The target is the HicB-like antitoxin of toxin-antitoxin system domain-containing protein from Hyphomicrobiaceae, of which this sequence may be one domain: MGTMKYVGLLDGSGDVWGVMIPDAPGVHGGGATPEEAIADATSALSEVAAMMAAEGSPIANPRPLPIVLADQSVIDHVAFCGATTVMIPLLSDA
The binder is a nanobody (VHH), numbered sequentially along its chain, and the starting design is: QVQLVESGGGLVQAGGSLRLSCAASGRTFNIVNTGWFRQAPGKEREFVAAIDWSDGSTYYADSVKGRFTISRDNAKNTVYLQMNSLKPEDTAVYYCAATAVIEEYSEDWFRMYWGQGTQVTVSS

A model of the two together, with the target as the first chain:
Amino acid sequence: MGTMKYVGLLDGSGDVWGVMIPDAPGVHGGGATPEEAIADATSALSEVAAMMAAEGSPIANPRPLPIVLADQSVIDHVAFCGATTVMIPLLSDA
Amino acid sequence: QVQLVESGGGLVQAGGSLRLSCAASGRTFNIVNTGWFRQAPGKEREFVAAIDWSDGSTYYADSVKGRFTISRDNAKNTVYLQMNSLKPEDTAVYYCAATAVIEEYSEDWFRMYWGQGTQVTVSS
Repeated sequence: MGTMKYVGLLDGSGDVWGVMIPDAPGVHGGGATPEEAIADATSALSEVAAMMAAEGSPIANPRPLPIVLADQSVIDHVAFCGATTVMIPLLSDA
Repeated sequence: QVQLVESGGGLVQAGGSLRLSCAASGRTFNIVNTGWFRQAPGKEREFVAAIDWSDGSTYYADSVKGRFTISRDNAKNTVYLQMNSLKPEDTAVYYCAATAVIEEYSEDWFRMYWGQGTQVTVSS
């Protein structure tokens, strides 16, 4: 059904931005702009997913947006860090 | 800008029913989902139910499945939580929450909005 998308939490200010992906722990992106951080996280997700598939342990499917936003740690991150929710595509079908 | 107003809370005996309403106003065309959270004294806020505005998909916490039903009235921009077979453990402040697209960015960027909460008390 098209490209899978993972919830990402974008936070930062000025020229220091970061993205973390709750359903892909350890996958992060960073950059001097929100767009760079998102692109970096997108690339990191693709690389980690490919590595996991090659090792026989495919990355878990993303949870629906409402379910991810129900996690207490996500609620806290959004509330205290001013995080914006963005959708990060898993680019593995090119 | 989205504003959410909850109503329908109150005091009810165990085994009873209540219907919560969440009316959305403002830029409601940006809303992609609406749901309910609850917080009991001394506990963390927990997810209860959500409904997707595009395809009507519903999601429930395990503790309320089969007892609670979330629904949406498209014409009124209102989401309902029908709570049946209520237990003392359901006593909490219930918060409506909505996730909406941020117009200045792509449709993949979202912000959450919260209501002020409505008290539900279930006596034994």
Nothing here was tested at the bench: the structures, and every effect on binding, are a model's predictions.

### Mutant 1: Asp108→Asn/Phe110→Val

The first mutant edits two residues of CDR3 in the starting design, the first incumbent, and comes out behind in the prediction. Asn108 is close to aspartate in size but carries no charge, while Val110 is smaller than phenylalanine and not aromatic. Neither the incumbent nor the mutant has a modelled pose firm enough to read contacts from, so the interface cannot explain the result. The incumbent stays as it was.

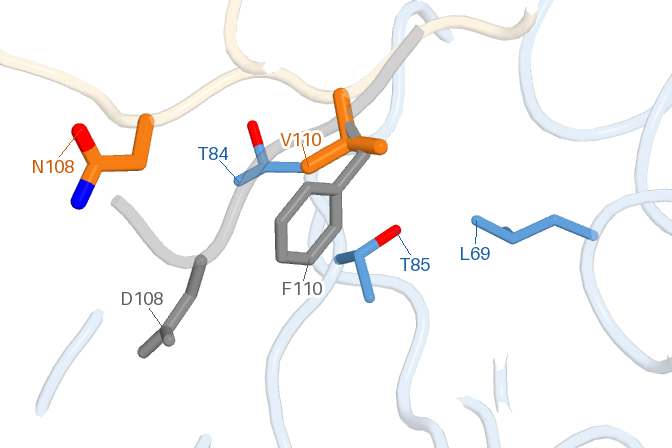
Asp108→Asn/Phe110→Val, with old side chains in gray, new ones in orange and target Leu69, Thr84 and Thr85 in blue; the old binder is laid onto the new pose. Dashes in these pictures mark polar contacts in a single prediction; the text goes by what most predictions agree on, which may be fewer bonds.

### Mutant 2: Asp108→Asn

With Asp108→Asn as the only edit, computed binding again goes down. This isolates the CDR3 position: swapping the acid for its neutral, similarly sized amide is enough to cost predicted binding. The likely reason is the lost negative charge, although without a dependable pose the model cannot show which target residue would feel it. Asp108 stays in the incumbent.

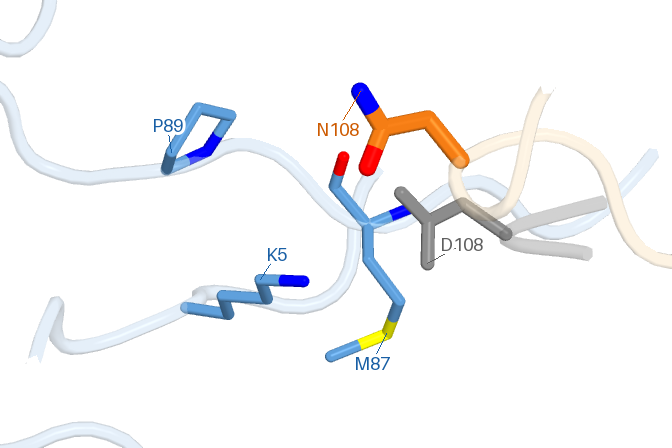
Asp108→Asn beside target Lys5, Met87 and Pro89.

### Mutant 3: Asn33→Gly/Thr99→Ile/Asp108→Gly

This mutant edits CDR1 once and CDR3 twice, and is predicted to diminish binding. Gly33 and Gly108 have no side chains at all, and Ile99 replaces a small polar residue with a greasier one. The loss of charge at 108 may contribute, as it does when asparagine stands there alone, but the three edits cannot be separated. No contacts can be read on either side, and the incumbent is unchanged.

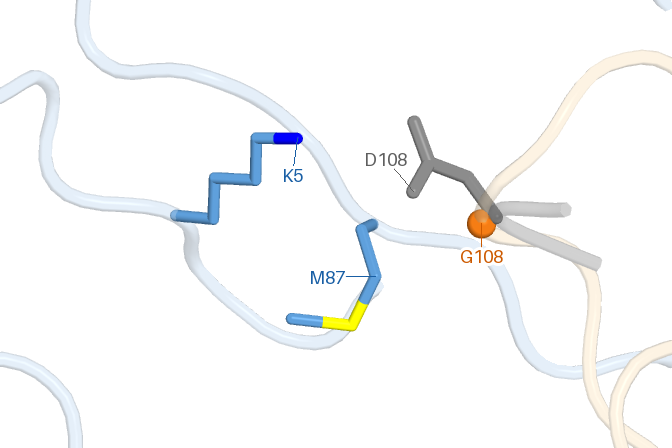
Asp108→Gly beside target Lys5 and Met87.

### Mutant 4: Tyr59→Gln/Asp108→Thr/Phe110→Tyr

One edit in CDR2 and two in CDR3 give a mutant that comes out behind in the prediction. Gln59 gives up an aromatic ring, Thr108 gives up a charge, and Tyr110 keeps its ring but adds a hydroxyl group. The pose remains too uncertain to say what any of these residues does against the target. The missing charge at 108 is again a plausible factor, not a proven one. The incumbent carries on without these edits.

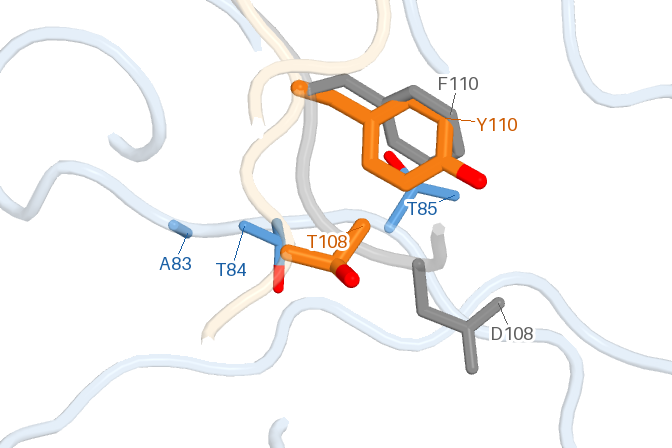
Phe110→Tyr/Asp108→Thr near target Ala83, Thr84 and Thr85, with the old binder laid onto the new pose.

### Mutant 5: Asn33→Arg/Asp108→Leu

Computed binding goes down for this pair, which places a long, positively charged side chain in CDR1 and a greasy one in CDR3. Leu108 cannot replace the charge of aspartate, which may be part of the cost. Arg33 changes both size and charge at its own position, so the blame cannot be divided. Contacts are unreadable before and after, and the incumbent holds.

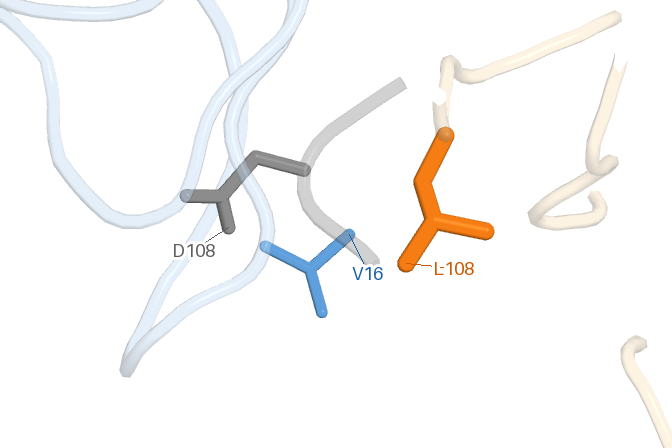
Asp108→Leu near target Val16, with the old binder laid onto the new pose.

### Mutant 6: Thr99→Phe/Asp108→Phe

Two phenylalanines enter CDR3, and the mutant is predicted to diminish binding. Each is much larger and more hydrophobic than the residue it replaces. At 108 the edit also removes the acid, which probably matters, but the effect of Phe99 is not isolated. The model still offers no pose that would settle the question. Both edits are dropped.

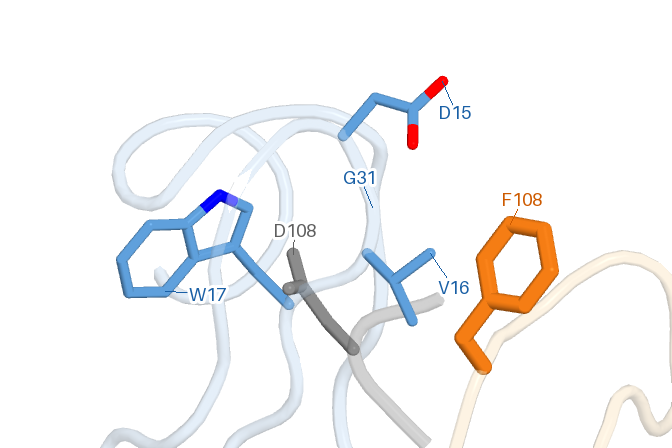
Asp108→Phe near target Asp15, Val16, Trp17 and Gly31, with the old binder laid onto the new pose.

### Mutant 7: Met112→Gln

This single edit, late in CDR3, comes out ahead in the prediction. The model now also settles on a pose that can be read, in which Gln112 just grazes Leu69 on a target helix. Where Met112 sat is unknown, so the contacts cannot be compared. Glutamine is polar where methionine is greasy, but so light a touch does not explain the gain. Gln112 is carried forward in the new incumbent.

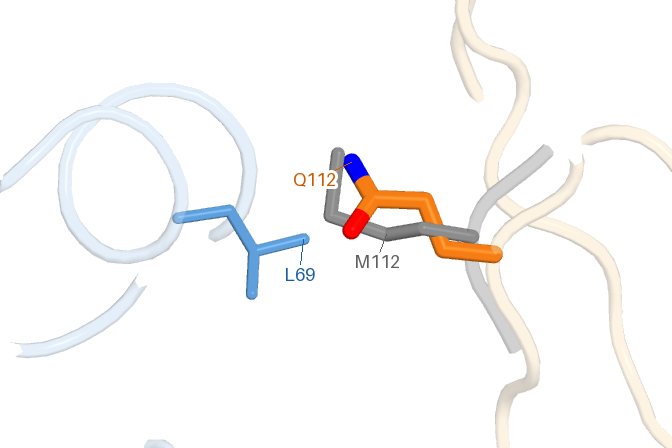
Met112→Gln beside target Leu69.

### Mutant 8: Ala50→Tyr/Ile102→His/Asp108→Tyr

Computed binding goes down sharply for this mutant, and its pose can no longer be trusted. In the incumbent, Ala50 in CDR2 lightly meets target Pro66, and Ile102 in CDR3 lightly meets Thr84. Asp108 does far more: it forms a salt bridge with target Lys5, lies against Met87 and shares a backbone-to-backbone hydrogen bond with it. Neutral Tyr108 cannot keep the salt bridge, a likely part of the loss. The incumbent remains.

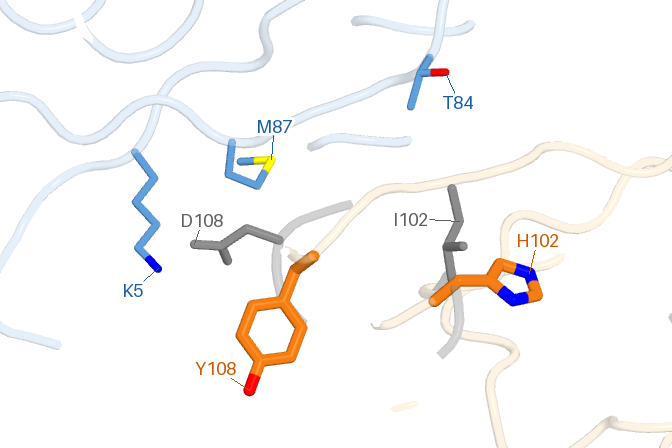
Asp108→Tyr/Ile102→His beside target Lys5, Thr84 and Met87, with the mutant laid onto the earlier pose.

### Mutant 9: Tyr59→Ala/Ile102→Glu

Edited in CDR2 and CDR3, this mutant comes out far behind in the prediction. Tyr59 of the incumbent lies across target Pro64, Pro66 and Ile67, whereas Ile102 only brushes Thr84. Alanine is probably too small to cover that greasy patch. Glu102 also brings a new charge, so the loss cannot be pinned on either edit, and the mutant has no reliable pose to compare. The incumbent keeps Tyr59 and Ile102.

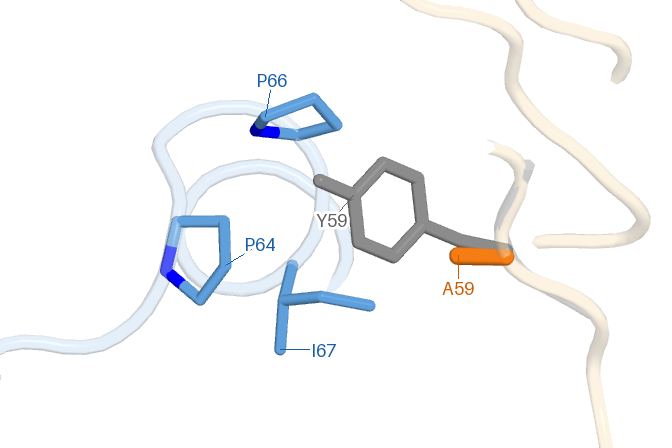
Tyr59→Ala beside target Pro64, Pro66 and Ile67, with the mutant laid onto the earlier pose.

### Mutant 10: Asn33→His/Tyr59→Gly/Phe110→Leu

One edit in each CDR makes a mutant that is predicted to diminish binding by a large margin. In the incumbent, Asn33 rests on target Pro66 and Tyr59 covers Pro64, Pro66 and Ile67. Phe110 nestles among Leu65, Thr85 and Met87, with a backbone-to-backbone hydrogen bond to Thr85. Gly59 has no side chain to cover anything, which probably hurts, but the three edits are not separated and the new pose is unreliable. None is kept.

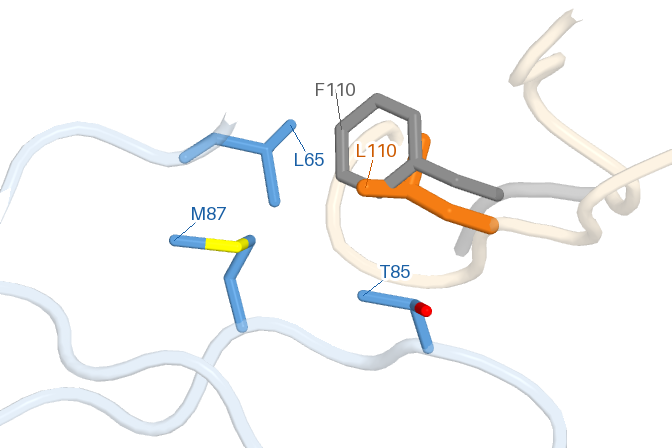
Phe110→Leu beside target Leu65, Thr85 and Met87.

### Mutant 11: Asp108→Ala

Here the acid in CDR3 is trimmed to a methyl group with no other edit, and computed binding goes down sharply. The incumbent's Asp108 pairs its negative charge with target Lys5 and also lies against Met87. Alanine has no charge to offer the lysine, which is the likeliest reason for the loss. The mutant's own contacts cannot be read with confidence. Asp108 stays.

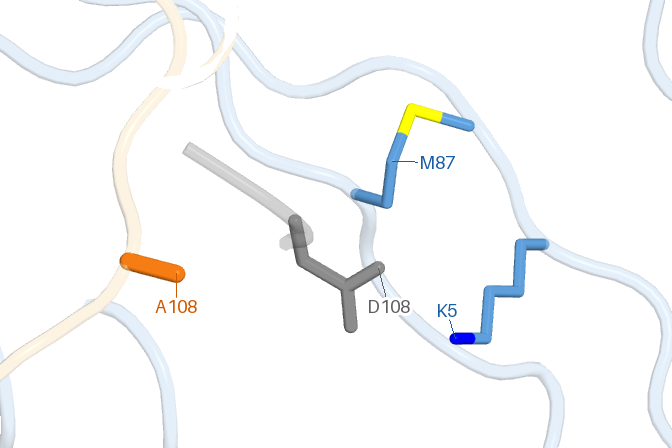
Asp108→Ala beside target Lys5 and Met87, with the mutant laid onto the earlier pose.

### Mutant 12: Phe29→Ser/Trp53→Leu/Ser106→Gly

This mutant, with one edit in each CDR, is predicted to boost binding by a large margin. None of the three positions holds a lasting contact with the target, before or after. The one change elsewhere is that the binder's Glu44 no longer sits close to Asp76 of the target, another negative charge. Relief of that repulsion might help, but it hardly accounts for so large a gain, and no single edit can claim it. All three edits enter the new incumbent.

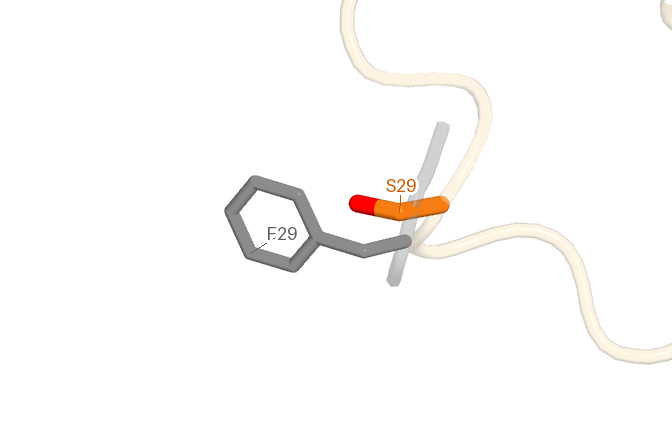
Phe29→Ser, with no target residue close enough to be drawn.

### Mutant 13: Ile102→Leu/Asp108→Gly

Both edits fall in CDR3, and the mutant comes out far behind in the prediction. In the incumbent, Ile102 makes only a light contact with target Thr84, while Asp108 holds its salt bridge to Lys5 and sits against both Lys5 and Met87. Glycine removes the acid entirely, the likelier source of the loss, since Leu102 is about the same size and as greasy as isoleucine. The pair is not separated, however, and the incumbent stands.

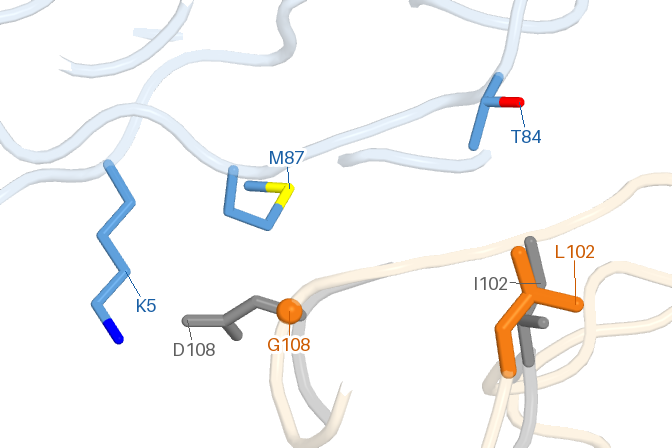
Asp108→Gly/Ile102→Leu beside target Lys5, Thr84 and Met87.

### Mutant 14: Asn33→Leu

For this lone CDR1 edit, computed binding goes down. Leu33 still rests on target Pro66, just as Asn33 does, so the difference lies elsewhere. Tyr59 loses its contact with Pro64, and Gln112 loses Leu69. The backbone of Arg45 gains a hydrogen bond to Gln72, but Glu44 returns to the neighborhood of Asp76. That pairing of like charges may add to the cost. Asn33 remains in the incumbent.

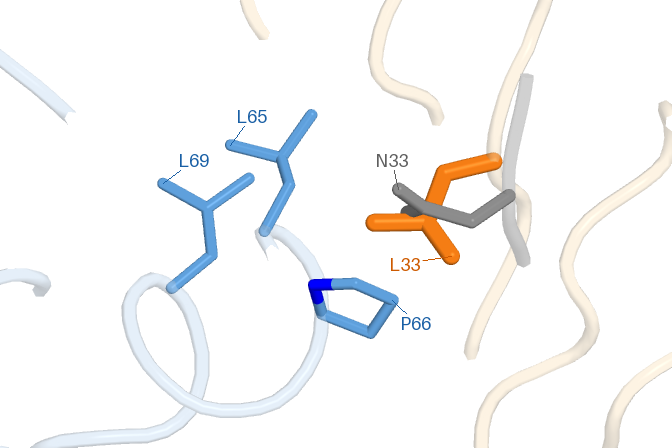
Asn33→Leu beside target Leu65, Pro66 and Leu69.

### Mutant 15: Thr34→Val/Ser54→Arg

Joining an edit in CDR1 to one in CDR2, this mutant comes out ahead in the prediction. Val34 is close to threonine in size but lacks its hydroxyl, and Arg54 is longer than serine and positively charged. Neither position makes a lasting contact with the target in either design, so the interface leaves the gain unexplained, and the two edits share it. Both pass into the new incumbent.

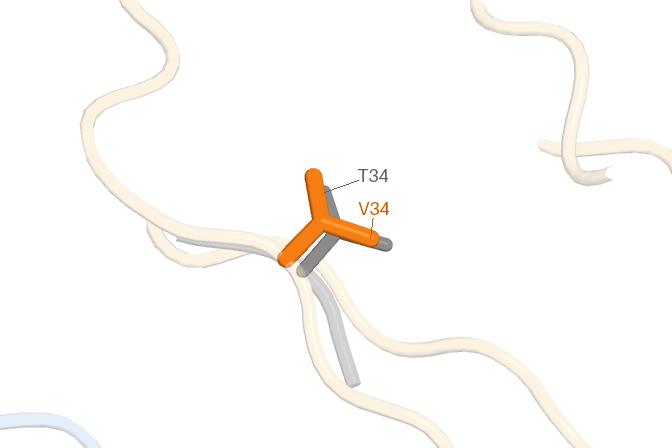
Thr34→Val, with no target residue close enough to be drawn.

### Mutant 16: Val32→Ile/Tyr59→Phe

These conservative edits, in CDR1 and CDR2, are predicted to diminish binding. Ile32 touches target Leu65 as lightly as Val32 does, and Phe59 covers the same Pro64, Pro66 and Ile67 as Tyr59. The framework residue Trp114 even gains a contact with Ile75. Phe59 lacks the tyrosine's hydroxyl group, but the contacts show no role for it and do not explain the loss. The incumbent keeps Val32 and Tyr59.

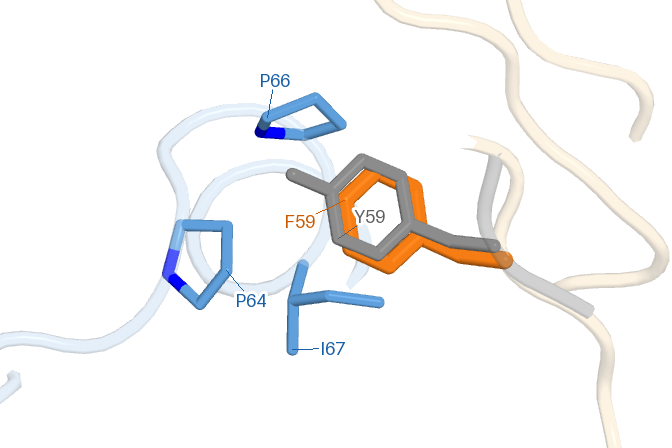
Tyr59→Phe beside target Pro64, Pro66 and Ile67.

### Mutant 17: Phe110→Lys

This single edit in CDR3 sends computed binding sharply down. In the incumbent, Phe110 is lodged against target Leu65, Thr85 and Met87, and its backbone is hydrogen-bonded to that of Thr85. A charged lysine probably suits these largely greasy surroundings poorly. The mutant has no trustworthy pose to show where Lys110 goes instead. Phe110 is retained.

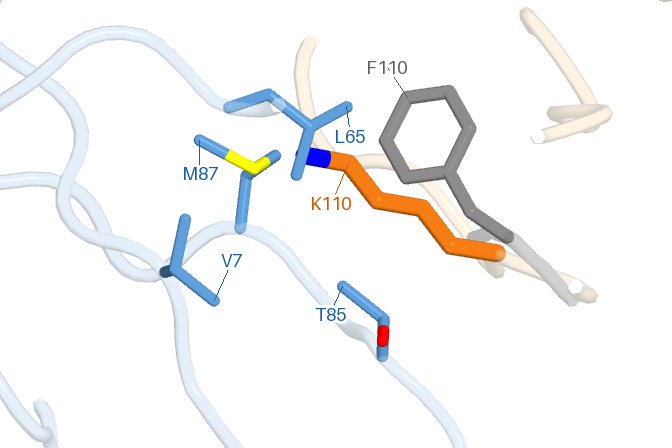
Phe110→Lys beside target Val7, Leu65, Thr85 and Met87, with the mutant laid onto the earlier pose.

### Mutant 18: Ala50→Trp/Asp108→Asn/Gln112→Asn

One edit in CDR2 and two in CDR3 leave this mutant far behind in the prediction. In the incumbent, Ala50 lightly meets target Pro66, Gln112 lies against Leu69, and Asp108 bridges to Lys5. Asn108 is neutral and cannot maintain that salt bridge, a probable contributor. Trp50 is far bulkier than alanine and Asn112 shorter than glutamine, so either may add to the loss. The pose is again unreliable, and the incumbent is kept.

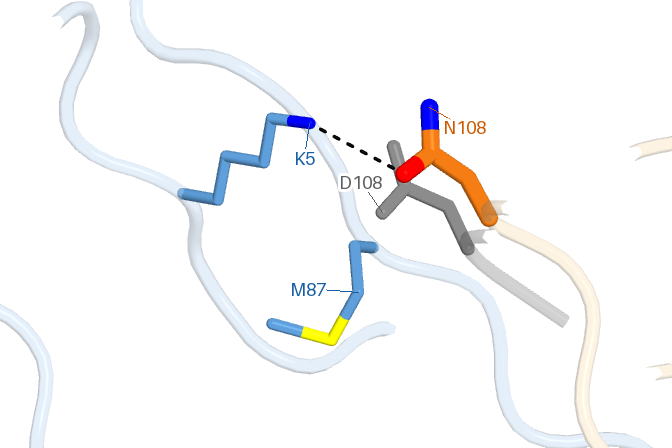
Asp108→Asn beside target Lys5 and Met87.

### Mutant 19: Ile102→Asn/Trp109→Asn

Both edits put asparagine into CDR3, and the mutant is predicted to diminish binding by a large margin. Trp109 of the incumbent reaches target Leu10, Ile38, Thr84 and Val86, while Ile102 touches Thr84 only lightly. Asparagine is much smaller than tryptophan and polar, so it probably cannot fill the same greasy space. The edits are not tested apart, and the mutant's pose is not dependable. The incumbent is unchanged.

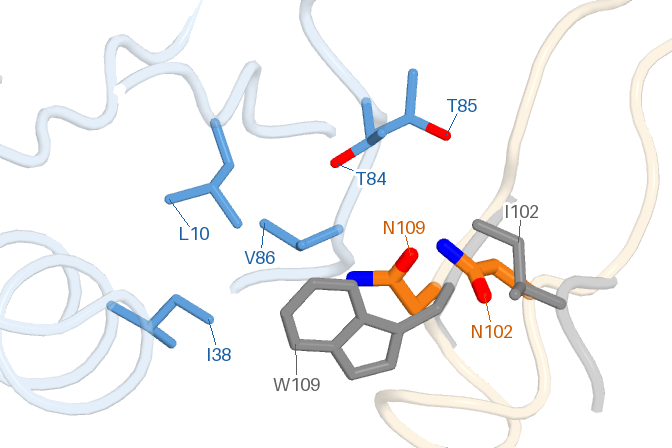
Trp109→Asn/Ile102→Asn beside target Leu10, Ile38, Thr84, Thr85 and Val86.

### Final design

The last incumbent is the best design overall. It combines Met112→Gln, Phe29→Ser/Trp53→Leu/Ser106→Gly and Thr34→Val/Ser54→Arg, and comes out far ahead of the starting design in the prediction, with a confidently modelled interface: QVQLVESGGGLVQAGGSLRLSCAASGRTSNIVNVGWFRQAPGKEREFVAAIDLRDGSTYYADSVKGRFTISRDNAKNTVYLQMNSLKPEDTAVYYCAATAVIEEYGEDWFRQYWGQGTQVTVSS

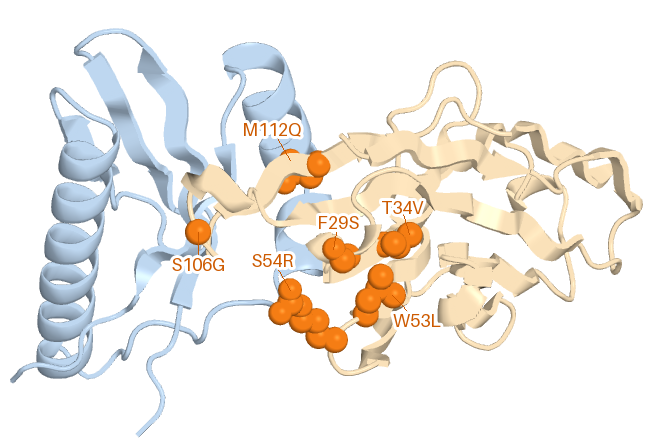
The whole final complex, with the target in pale blue, the binder in pale orange and the side chains that differ from the start as orange spheres.

### What this target wants from a binder

The predictions favor an acid at 108, facing target Lys5. Every replacement tried there comes out behind, and asparagine and alanine do so as lone edits, so the negative charge looks like the feature to protect.

Beside it, the model favors large aromatic side chains on the target's greasy surface. Phe110 sits against Leu65, Thr85 and Met87, and lysine alone is costly there; valine, leucine and tyrosine also appear in losing mutants, but only alongside other edits. Trp109 covers Leu10, Ile38, Thr84 and Val86, and its one replacement, asparagine, is likewise not isolated.

Tyr59 covers Pro64, Pro66 and Ile67. Small or polar replacements appear only in losing combinations, and even phenylalanine, which keeps the contacts, comes out behind when paired with Val32→Ile. Asn33 rests on Pro66, and leucine alone is worse there despite the same contact. Gln112, beside Leu69, is favored over methionine.

Framework residues Phe37 and Phe47 add greasy contacts with Ala70, and Phe47 also reaches Ile67. Glu44 lies against Gln72, but is best kept away from Asp76.

What to avoid, then, is neutralizing 108, placing a charge at 110, or shrinking the aromatic residues. Some of the predicted gains come from positions that never touch the target, so such sites also merit trial, even though the contacts cannot say why they help.